A glutamate on one of the target's helices sits in the middle of this site, within reach of all three CDR loops of the starting nanobody. The target is an HPr domain-containing protein from Desulfobulbaceae bacterium A2, possibly just one domain of it. The structures and binding effects described here all come from computation, and none has been measured.

Target sequence: MREERCLTVCNARGVHCRVATCLKEIADAYPGTISLVTGDQEACCDSVLAVLGLGLERGVQVTVRAEGADVSKVLDAVSTLLAMEQDP

Starting nanobody: QVQLVESGGGVVQPGRSLRLSCAASGSTSSISSMGWYRQAPGKQRELVASIVVATGYTNYADSVKGRFTISRDNSKNTMYLQMNSLKPEDTAVYYCYADTFVEEGGIVVGTYKYWGQGTQVTVSS

Predicted starting complex, target first:
Amino acid sequence: MREERCLTVCNARGVHCRVATCLKEIADAYPGTISLVTGDQEACCDSVLAVLGLGLERGVQVTVRAEGADVSKVLDAVSTLLAMEQDP
Amino acid sequence: QVQLVESGGGVVQPGRSLRLSCAASGSTSSISSMGWYRQAPGKQRELVASIVVATGYTNYADSVKGRFTISRDNSKNTMYLQMNSLKPEDTAVYYCYADTFVEEGGIVVGTYKYWGQGTQVTVSS
């Protein structure tokens, strides 16, 4: 099963180290794959460095791509994380 | 520094339930995720369940899906493992853990894992 969502980054400092670390924790717990896509760039969520390399700032839209079982559940978790204005 | 104290282990008959608790103290605002591992005699320690604190995202080992439920009470910094329909194969020492952010100057530079002491669960007729 493969699903995507377009999400808005709401944290005041964008997807910085703390947000990227939480995203990696979700990706590590998920038996499938999760990636972030912006323009022509794609980053696997299990890599903090790859995610930071996207340079996602507050207010930017990003596509989250998940493949595996329970894709709605994991996409809901990522949606919750990126919608947080406060650091996780 | 985070300290974890497990409780709720014991000896029960097959088919019964137990609820494990893991109380966290110290720098609890630094906890990013929590969960449970177990180790049976002669076996490797295995992940049982985990929860990502910021999102509530949970994951379970296949052997416990549908029988065990992980949850967390934010007001008490306590994590629970509800274990229903217990089987002899669930006999193990259960350890809670917490992954924590390591910060320098307000910037996350890594993570660190803390462990509890373990609590024995024995399922025997």
């Amino acid at each position: 099963m493969r699903e995507e969502r377009c999400l808005t980054v709401c944290n005041a400092r964008g997807v910085h180290c703390r947000v990227a670390t939480c995203l990696k924790e979700i990706a590590d717990a998920y038996p499938g794959t999760i990636s972030l896509v912006t323009g022509d760039q794609e980053a696997c969520c299990d890599s903090v460095l790859a995610v930071l390399g996207l340079g996602l700032e507050r207010g930017v839209q990003v596509t989250v791509r998940a493949e595996g079982a329970d894709v709605s559940k994991v996409l809901d978790a990522v949606s919750t994380l990126l919608a947080m204005e406060q650091d996780p | 520094q985070v300290q974890l104290v497990e409780s709720g282990g014991g000896v029960v008959q097959p088919g019964r339930s137990l609820r494990l608790s893991c109380a966290a103290s110290g720098s609890t605002s630094s906890i990013s995720s929590m969960g449970w591992y177990r180790q049976a005699p002669g076996k490797q320690r295995e992940l049982v369940a985990s929860i990502v604190v910021a999102t509530g995202y949970t994951n379970y080992a296949d052997s416990v899906k549908g029988r065990f439920t992980i949850s967390r009470d934010n007001s008490k910094n306590t994590m629970y493992l509800q274990m229903n329909s217990l089987k002899p194969e669930d006999t193990a020492v259960y350890y809670c853990y917490a992954d924590t952010f390591v910060e320098e100057g307000g910037i996350v530079v890594g993570t660190y894992k803390y462990w509890g002491q373990g609590t024995q669960v024995t399922v025997s007729s």

Numbering runs sequentially along each chain, without an antibody numbering scheme. That glutamate is the target's Glu25, with Cys17, Arg18, Thr21 and Cys22 on one side and a largely nonpolar surface around Ile26, Ala77 and Leu81 on the other. Every replacement is made in the binder and compared with the current lead, initially the starting nanobody.

## Variant 1: T55F

Thr55 in CDR2 rests against the target's Ala77, Thr80 and Leu81. Replacing it with phenylalanine is predicted to weaken binding greatly. The variant has no reliable docked arrangement, so there are no new contacts to read. The likely trouble is that an aromatic ring needs more room than this helix surface offers.

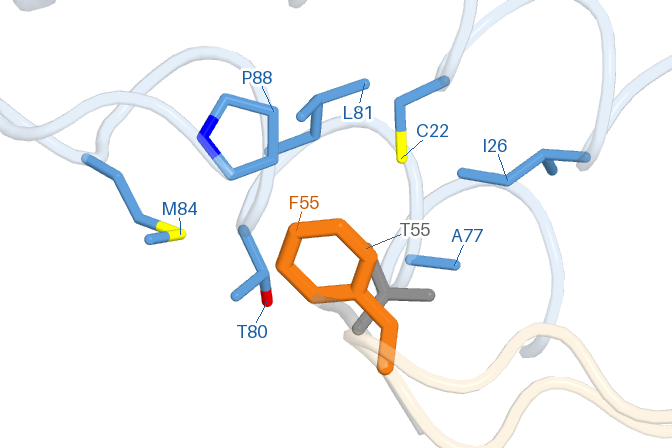
T55F near the target's Ala77, Thr80 and Leu81, with the old side chain in gray, the new one in orange and target residues in blue. In every panel, a dashed line is a polar contact in that particular model; a bond that most other predictions lack is treated as absent in the text.

## Variant 2: S32Y

Ser32 in CDR1 forms a hydrogen bond with the target's Glu25. With tyrosine here, the nanobody is expected to be a stronger binder, and this becomes the current lead. The ring lies against the target's Thr21 and Glu25. Binder Ser33 also settles against Glu25, while binder Phe101 loses touch with the target's Cys22. Covering more of the helix probably outweighs the lost hydrogen bond.

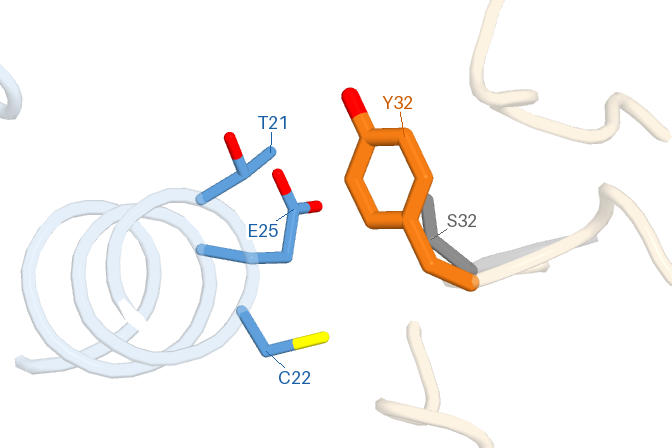
S32Y beside the target's Thr21, Cys22 and Glu25.

## Variant 3: V52L and Y57D

In CDR2, Val52 touches the target's Glu25 and Ile26, and Tyr57 spans its Ile26, Ala29, Lys73, Val74 and Ala77. The pair of replacements is computed to be highly unfavorable.

The binder shifts, leaving Leu52 against the target's Thr21 and Asp57 without a lasting partner. Binder Tyr32 slides from Glu25 to Cys22, and binder Thr55 leaves Ala77. Swapping a broad ring for a small charged group on a nonpolar patch is a plausible cause, though the leucine may contribute.

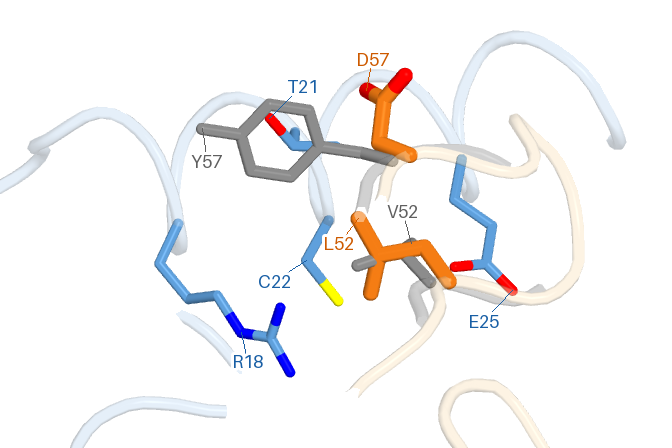
V52L and Y57D, with the old binder laid onto the new pose, and the target's Arg18, Thr21, Cys22 and Glu25.

## Variant 4: T55Y and E103D

Thr55 sits against the target's Ala77, Thr80 and Leu81, while Glu103 in CDR3 forms a salt bridge with its Arg18. Changing both is predicted to destabilize the complex severely, and no dependable binding mode emerges. Tyrosine probably meets the same crowding as phenylalanine, which leaves the effect of the shorter acid unknown.

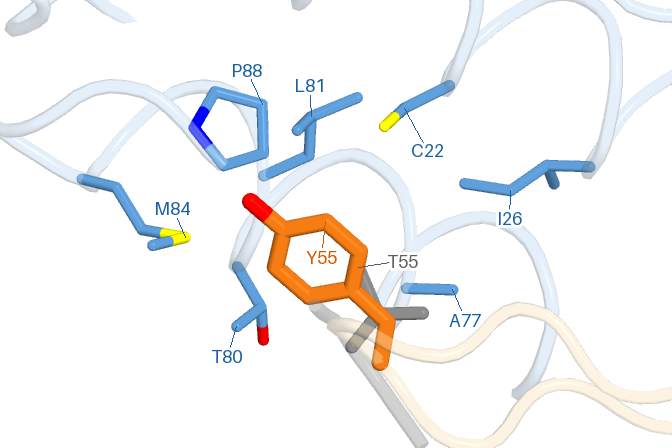
T55Y with the target's Ala77, Thr80, Leu81 and Met84.

## Variant 5: T55I and N59L

Here Thr55 changes along with Asn59, which touches the target's Ala29. The calculation disfavors the combination. Ile55 keeps the threonine's contacts and reaches the target's Ile26, and Leu59 stays on Ala29. However, binder Val52 loses Ile26 and binder Tyr57 loses Ala29. The new side chains may be displacing their neighbors, but their separate effects cannot be told apart.

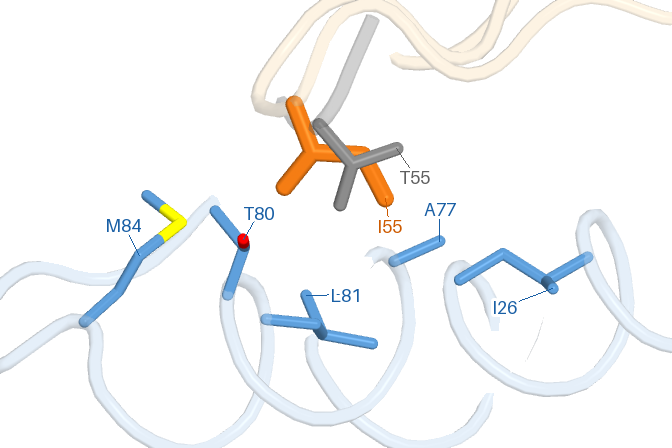
T55I among the target's Ile26, Ala77, Thr80 and Leu81.

## Variant 6: D99I and E103D

Asp99 in CDR3 lies close to the like charge of the target's Glu25, and Glu103 pairs with the target's Arg18. This variant is expected to be a much weaker binder. The model cannot place it with any certainty. Isoleucine removes a repulsion but would put a nonpolar group beside a carboxylate, and the shorter Asp103 could also be responsible.

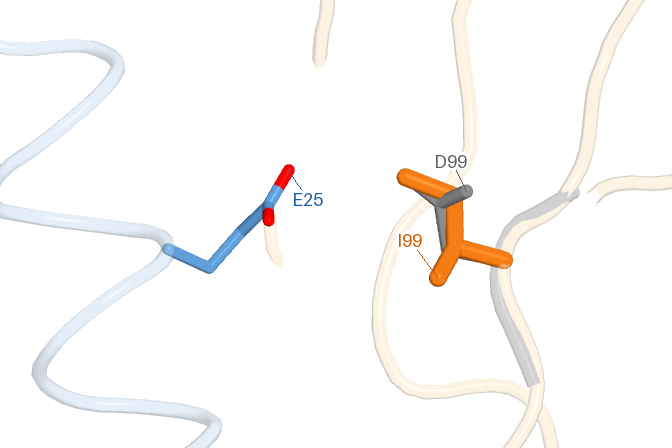
D99I near the target's Glu25, with the variant laid onto the earlier design's pose.

## Variant 7: T55M and F101D

Thr55 contacts the target's Ala77, Thr80 and Leu81, and Phe101 in CDR3 lies over its Arg18 and Thr21. Together, the replacements are predicted to weaken binding sharply, with no trustworthy complex to inspect. Methionine may be too long for position 55, while aspartate gives up the ring's surface and adds negative charge not far from the target's Glu25. Either could be enough.

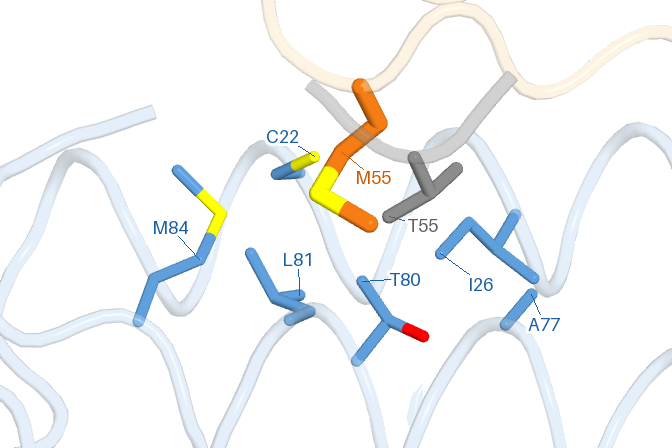
T55M with the target's Ile26, Ala77, Thr80 and Leu81.

## Variant 8: D99I

This time Asp99, the acid next to the target's Glu25, is replaced alone. The calculation strongly disfavors the isoleucine, and again the docking is unresolved. D99I is therefore sufficient to explain variant 6. Presumably a carboxylate shielded from water needs a polar partner, which isoleucine cannot provide.

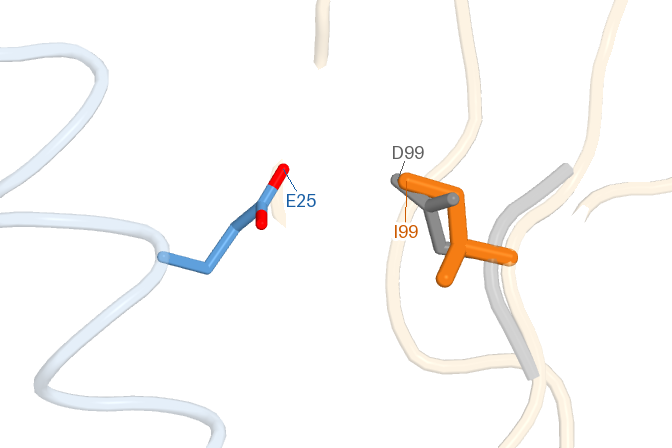
D99I beside the target's Glu25.

## Variant 9: V52I

Val52 fits against the target's Glu25 and Ile26, and isoleucine extends it by one carbon. The change is computed to be unfavorable. Ile52 touches the same residues, so the contacts do not explain the loss. The space may simply be full with valine.

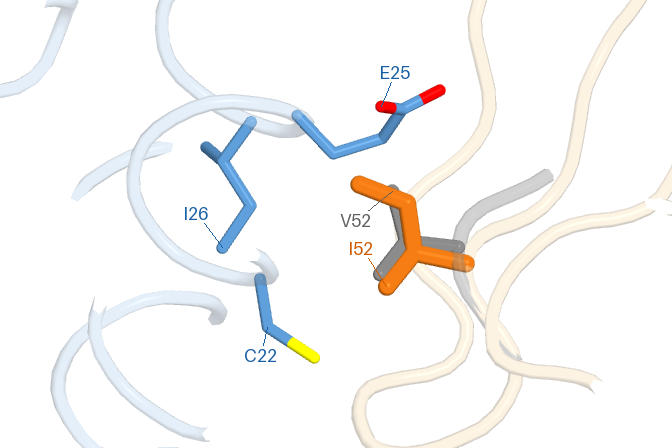
V52I with the target's Cys22, Glu25 and Ile26.

## Variant 10: D99N and V108T

Asp99 faces the target's Glu25, and Val108, further along CDR3, touches its Cys17 and Arg18. These replacements are predicted to stabilize the complex, and both enter the current lead.

Asn99 now forms a hydrogen bond with Glu25, while Thr108 keeps the valine's contacts. An amide is about the size of the acid it replaces and stays polar, yet it can donate a hydrogen bond to a carboxylate. That is an attractive explanation, although neither replacement is tested alone.

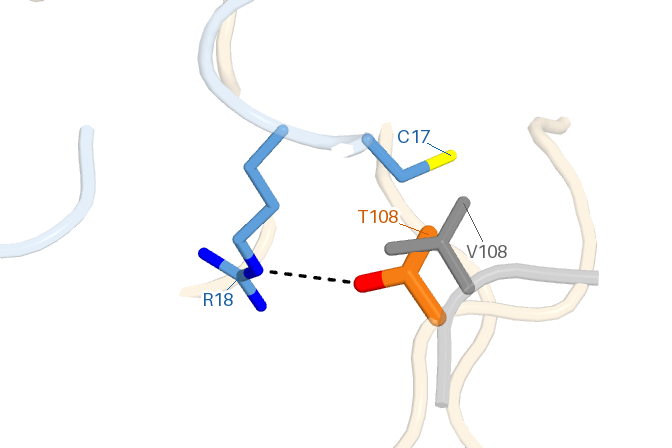
V108T next to the target's Cys17 and Arg18.

## Variant 11: T108F

The newly introduced Thr108 contacts the target's Cys17 and Arg18. Phenylalanine in its place is predicted to strengthen binding, so the current lead now carries Tyr32, Asn99 and Phe108. The ring touches only Cys17, and the list of contacts does not account for the gain. A broad nonpolar face may cover the cysteine better than threonine can.

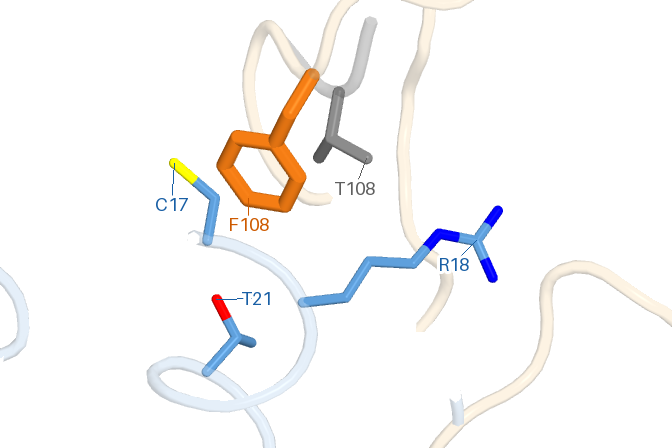
T108F with the target's Cys17, Arg18 and Thr21.

## Variant 12: Y32S

Tyr32, which lies along the target's Thr21 and Glu25, goes back to serine. The result is expected to be a far weaker binder. Ser32 regains its hydrogen bond to Glu25, but binder Ser33 no longer nestles against that residue, and binder Asn99 loses its hydrogen bond to it. The tyrosine thus seems to help hold its neighbors in position around the glutamate.

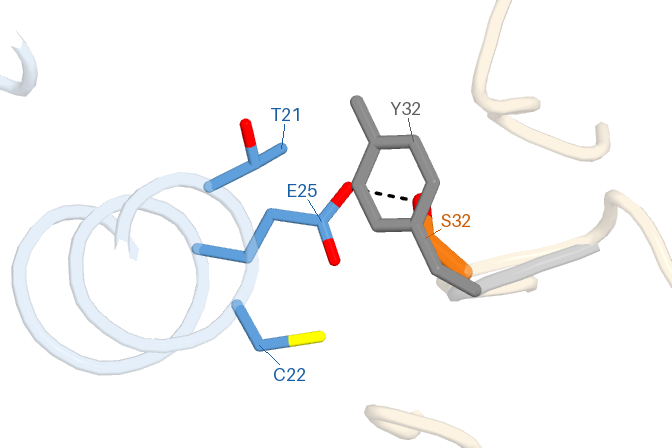
Y32S beside the target's Thr21, Cys22 and Glu25.

## Variant 13: F108K

Phe108 covers the target's Cys17. Lysine at this position is computed to be very unfavorable. It only grazes the cysteine, so most of the nonpolar contact is gone. Its positive charge may also be unwelcome near the target's Arg18.

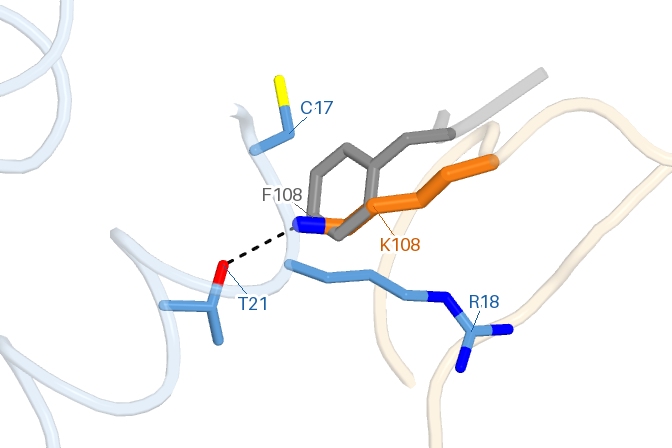
F108K near the target's Cys17, Arg18 and Thr21.

## Variant 14: F101W and F108M

In the current lead, Phe101 touches the target's Arg18, Thr21 and Cys22, and Phe108 touches its Cys17. Replacing both rings is predicted to destabilize the complex substantially.

Trp101 keeps the same partners, and Met108 reaches Arg18 and Thr21 as well as Cys17, so the contacts give no clear reason. The larger indole might fit poorly, or the flexible methionine might cost more to hold still. Touching more residues does not guarantee a better predicted fit.

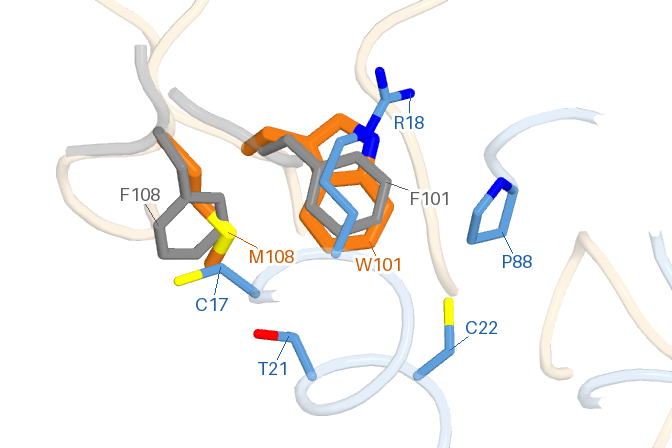
F101W and F108M with the target's Cys17, Arg18, Thr21 and Cys22.

## Variant 15: T58K and F101I

Thr58 in CDR2 hydrogen bonds to the target's Lys73, partly through backbone, while Phe101 lies over the target's Arg18, Thr21 and Cys22. The calculation heavily disfavors this pair and finds no convincing way to dock it. Lys58 would bring a positive charge up to Lys73, and Ile101 lacks a flat ring. Both are plausible liabilities.

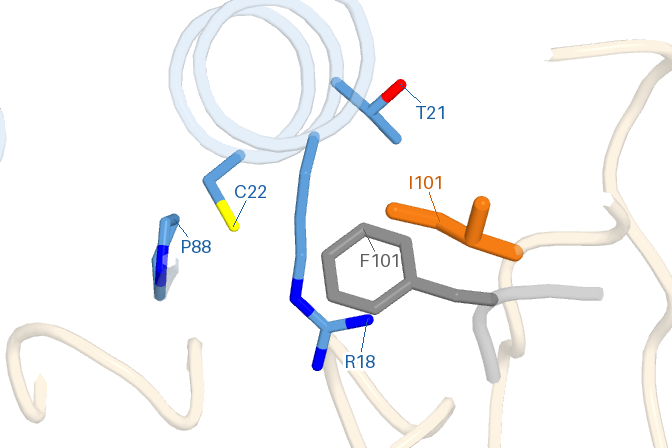
F101I near the target's Arg18, Thr21 and Cys22.

## Variant 16: Y32S and E103D

Tyr32 contacts the target's Thr21 and Glu25, and Glu103 makes the salt bridge to its Arg18. Binding is predicted to weaken greatly when both are shortened. Asp103 still reaches Arg18, while the changes around Glu25 repeat those of variant 12, including the lost hydrogen bond from binder Asn99. Removing the tyrosine is probably enough to explain the result.

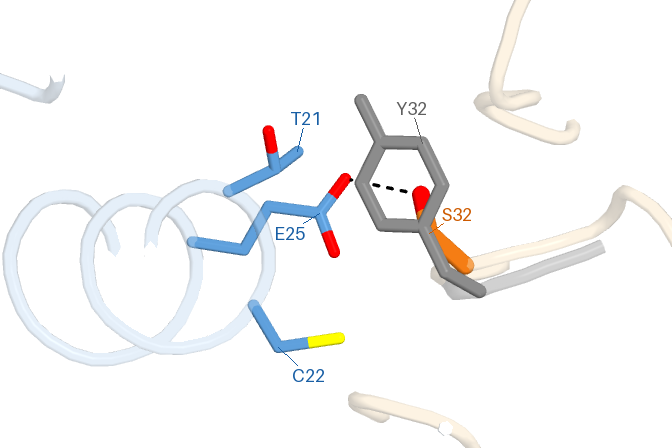
Y32S with the target's Thr21, Cys22 and Glu25.

## Variant 17: E103S and F108S

Serines replace Glu103, the partner of the target's Arg18, and Phe108, which covers its Cys17. This variant is expected to be a weaker binder. Ser103 only brushes Arg18, and Ser108 makes faint contact with Cys17 and Arg18, although binder Tyr32 picks up the target's Cys22.

Losing the salt bridge and the ring probably explains the decline. It is milder than with F108K, which hints that lysine does harm beyond removing the ring.

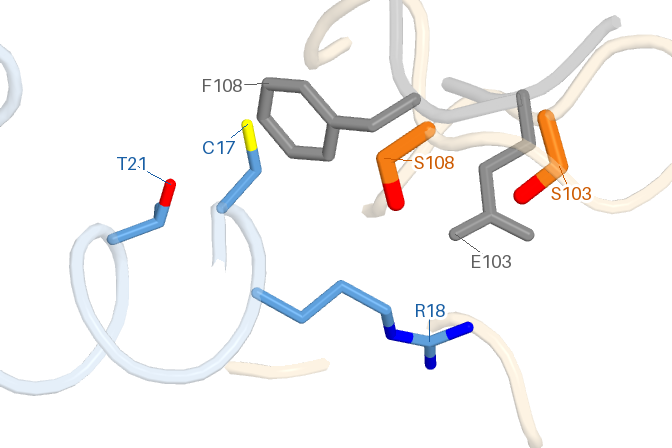
E103S and F108S near the target's Cys17, Arg18 and Thr21.

## Variant 18: T55V

Thr55, against the target's Ala77, Thr80 and Leu81, becomes the similarly shaped valine. The replacement is computed to be about neutral, and the current lead keeps threonine. Val55 retains Thr80 and Leu81 but loses Ala77. Given the larger residues tried here, size seems to matter more than the hydroxyl group.

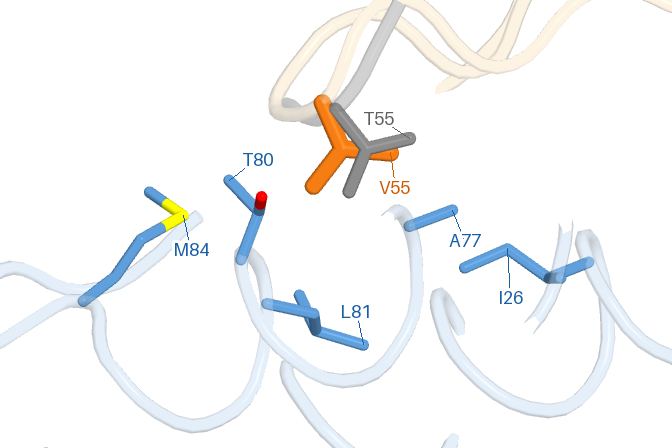
T55V with the target's Ala77, Thr80 and Leu81.

## Variant 19: Y57P

Tyr57 bridges two target helices, touching Ile26 and Ala29 on one and Lys73, Val74 and Ala77 on the other. Proline here is strongly disfavored by the calculation, which yields no credible bound structure. It removes the bridging ring and may also distort the backbone of CDR2.

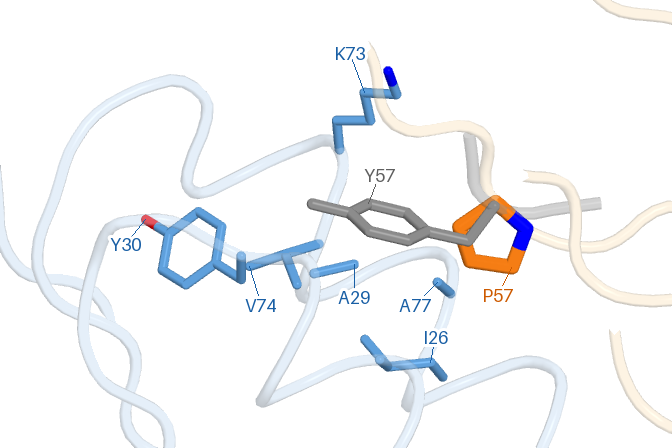
Y57P near the target's Ile26, Ala29, Lys73, Val74 and Ala77, with the variant laid onto the earlier design's pose.

## What the predictions favor

The best design overall is variant 11, which differs from the start by S32Y, D99N and V108F. It is expected to be a much stronger binder than the starting nanobody, and its interface is modelled with confidence.

Final sequence: QVQLVESGGGVVQPGRSLRLSCAASGSTSSIYSMGWYRQAPGKQRELVASIVVATGYTNYADSVKGRFTISRDNSKNTMYLQMNSLKPEDTAVYYCYANTFVEEGGIFVGTYKYWGQGTQVTVSS

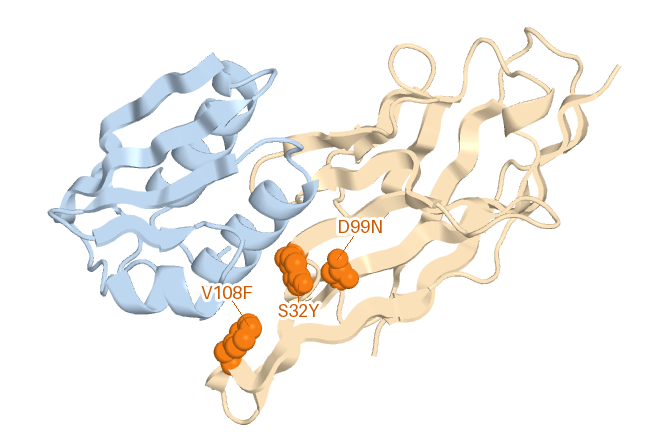
The whole final complex, with the target in pale blue, the binder in pale orange and the side chains that differ from the start as orange spheres.

Around the target's Glu25, the predictions favor an aromatic ring and neutral hydrogen bond donors. Binder Tyr32 has the clearest support, since it is tested in both directions, and Ser33 and Asn99 supply the hydrogen bonds. The asparagine's benefit is inferred from a paired change.

At the target's Cys17 and Arg18, the favored binder has phenylalanine at 108, an acid at 103 for the salt bridge, and phenylalanine at 101. Every variant that changes Phe101 is strongly disfavored, though each also carries another replacement.

On the nonpolar side of the site, the predictions favor keeping the binder's CDR2 as it is. Tyr57 spans the two helices, Thr58 and Asn59 hydrogen bond to the target's Lys73 and the backbone of Ala29, and positions 52 and 55 suit small branched side chains: valine at 52, and threonine or valine at 55.

The binder changes to avoid are extra bulk at 52 or 55, loss of the ring at 32 or 57, a nonpolar residue such as isoleucine at 99, and lysine at 108.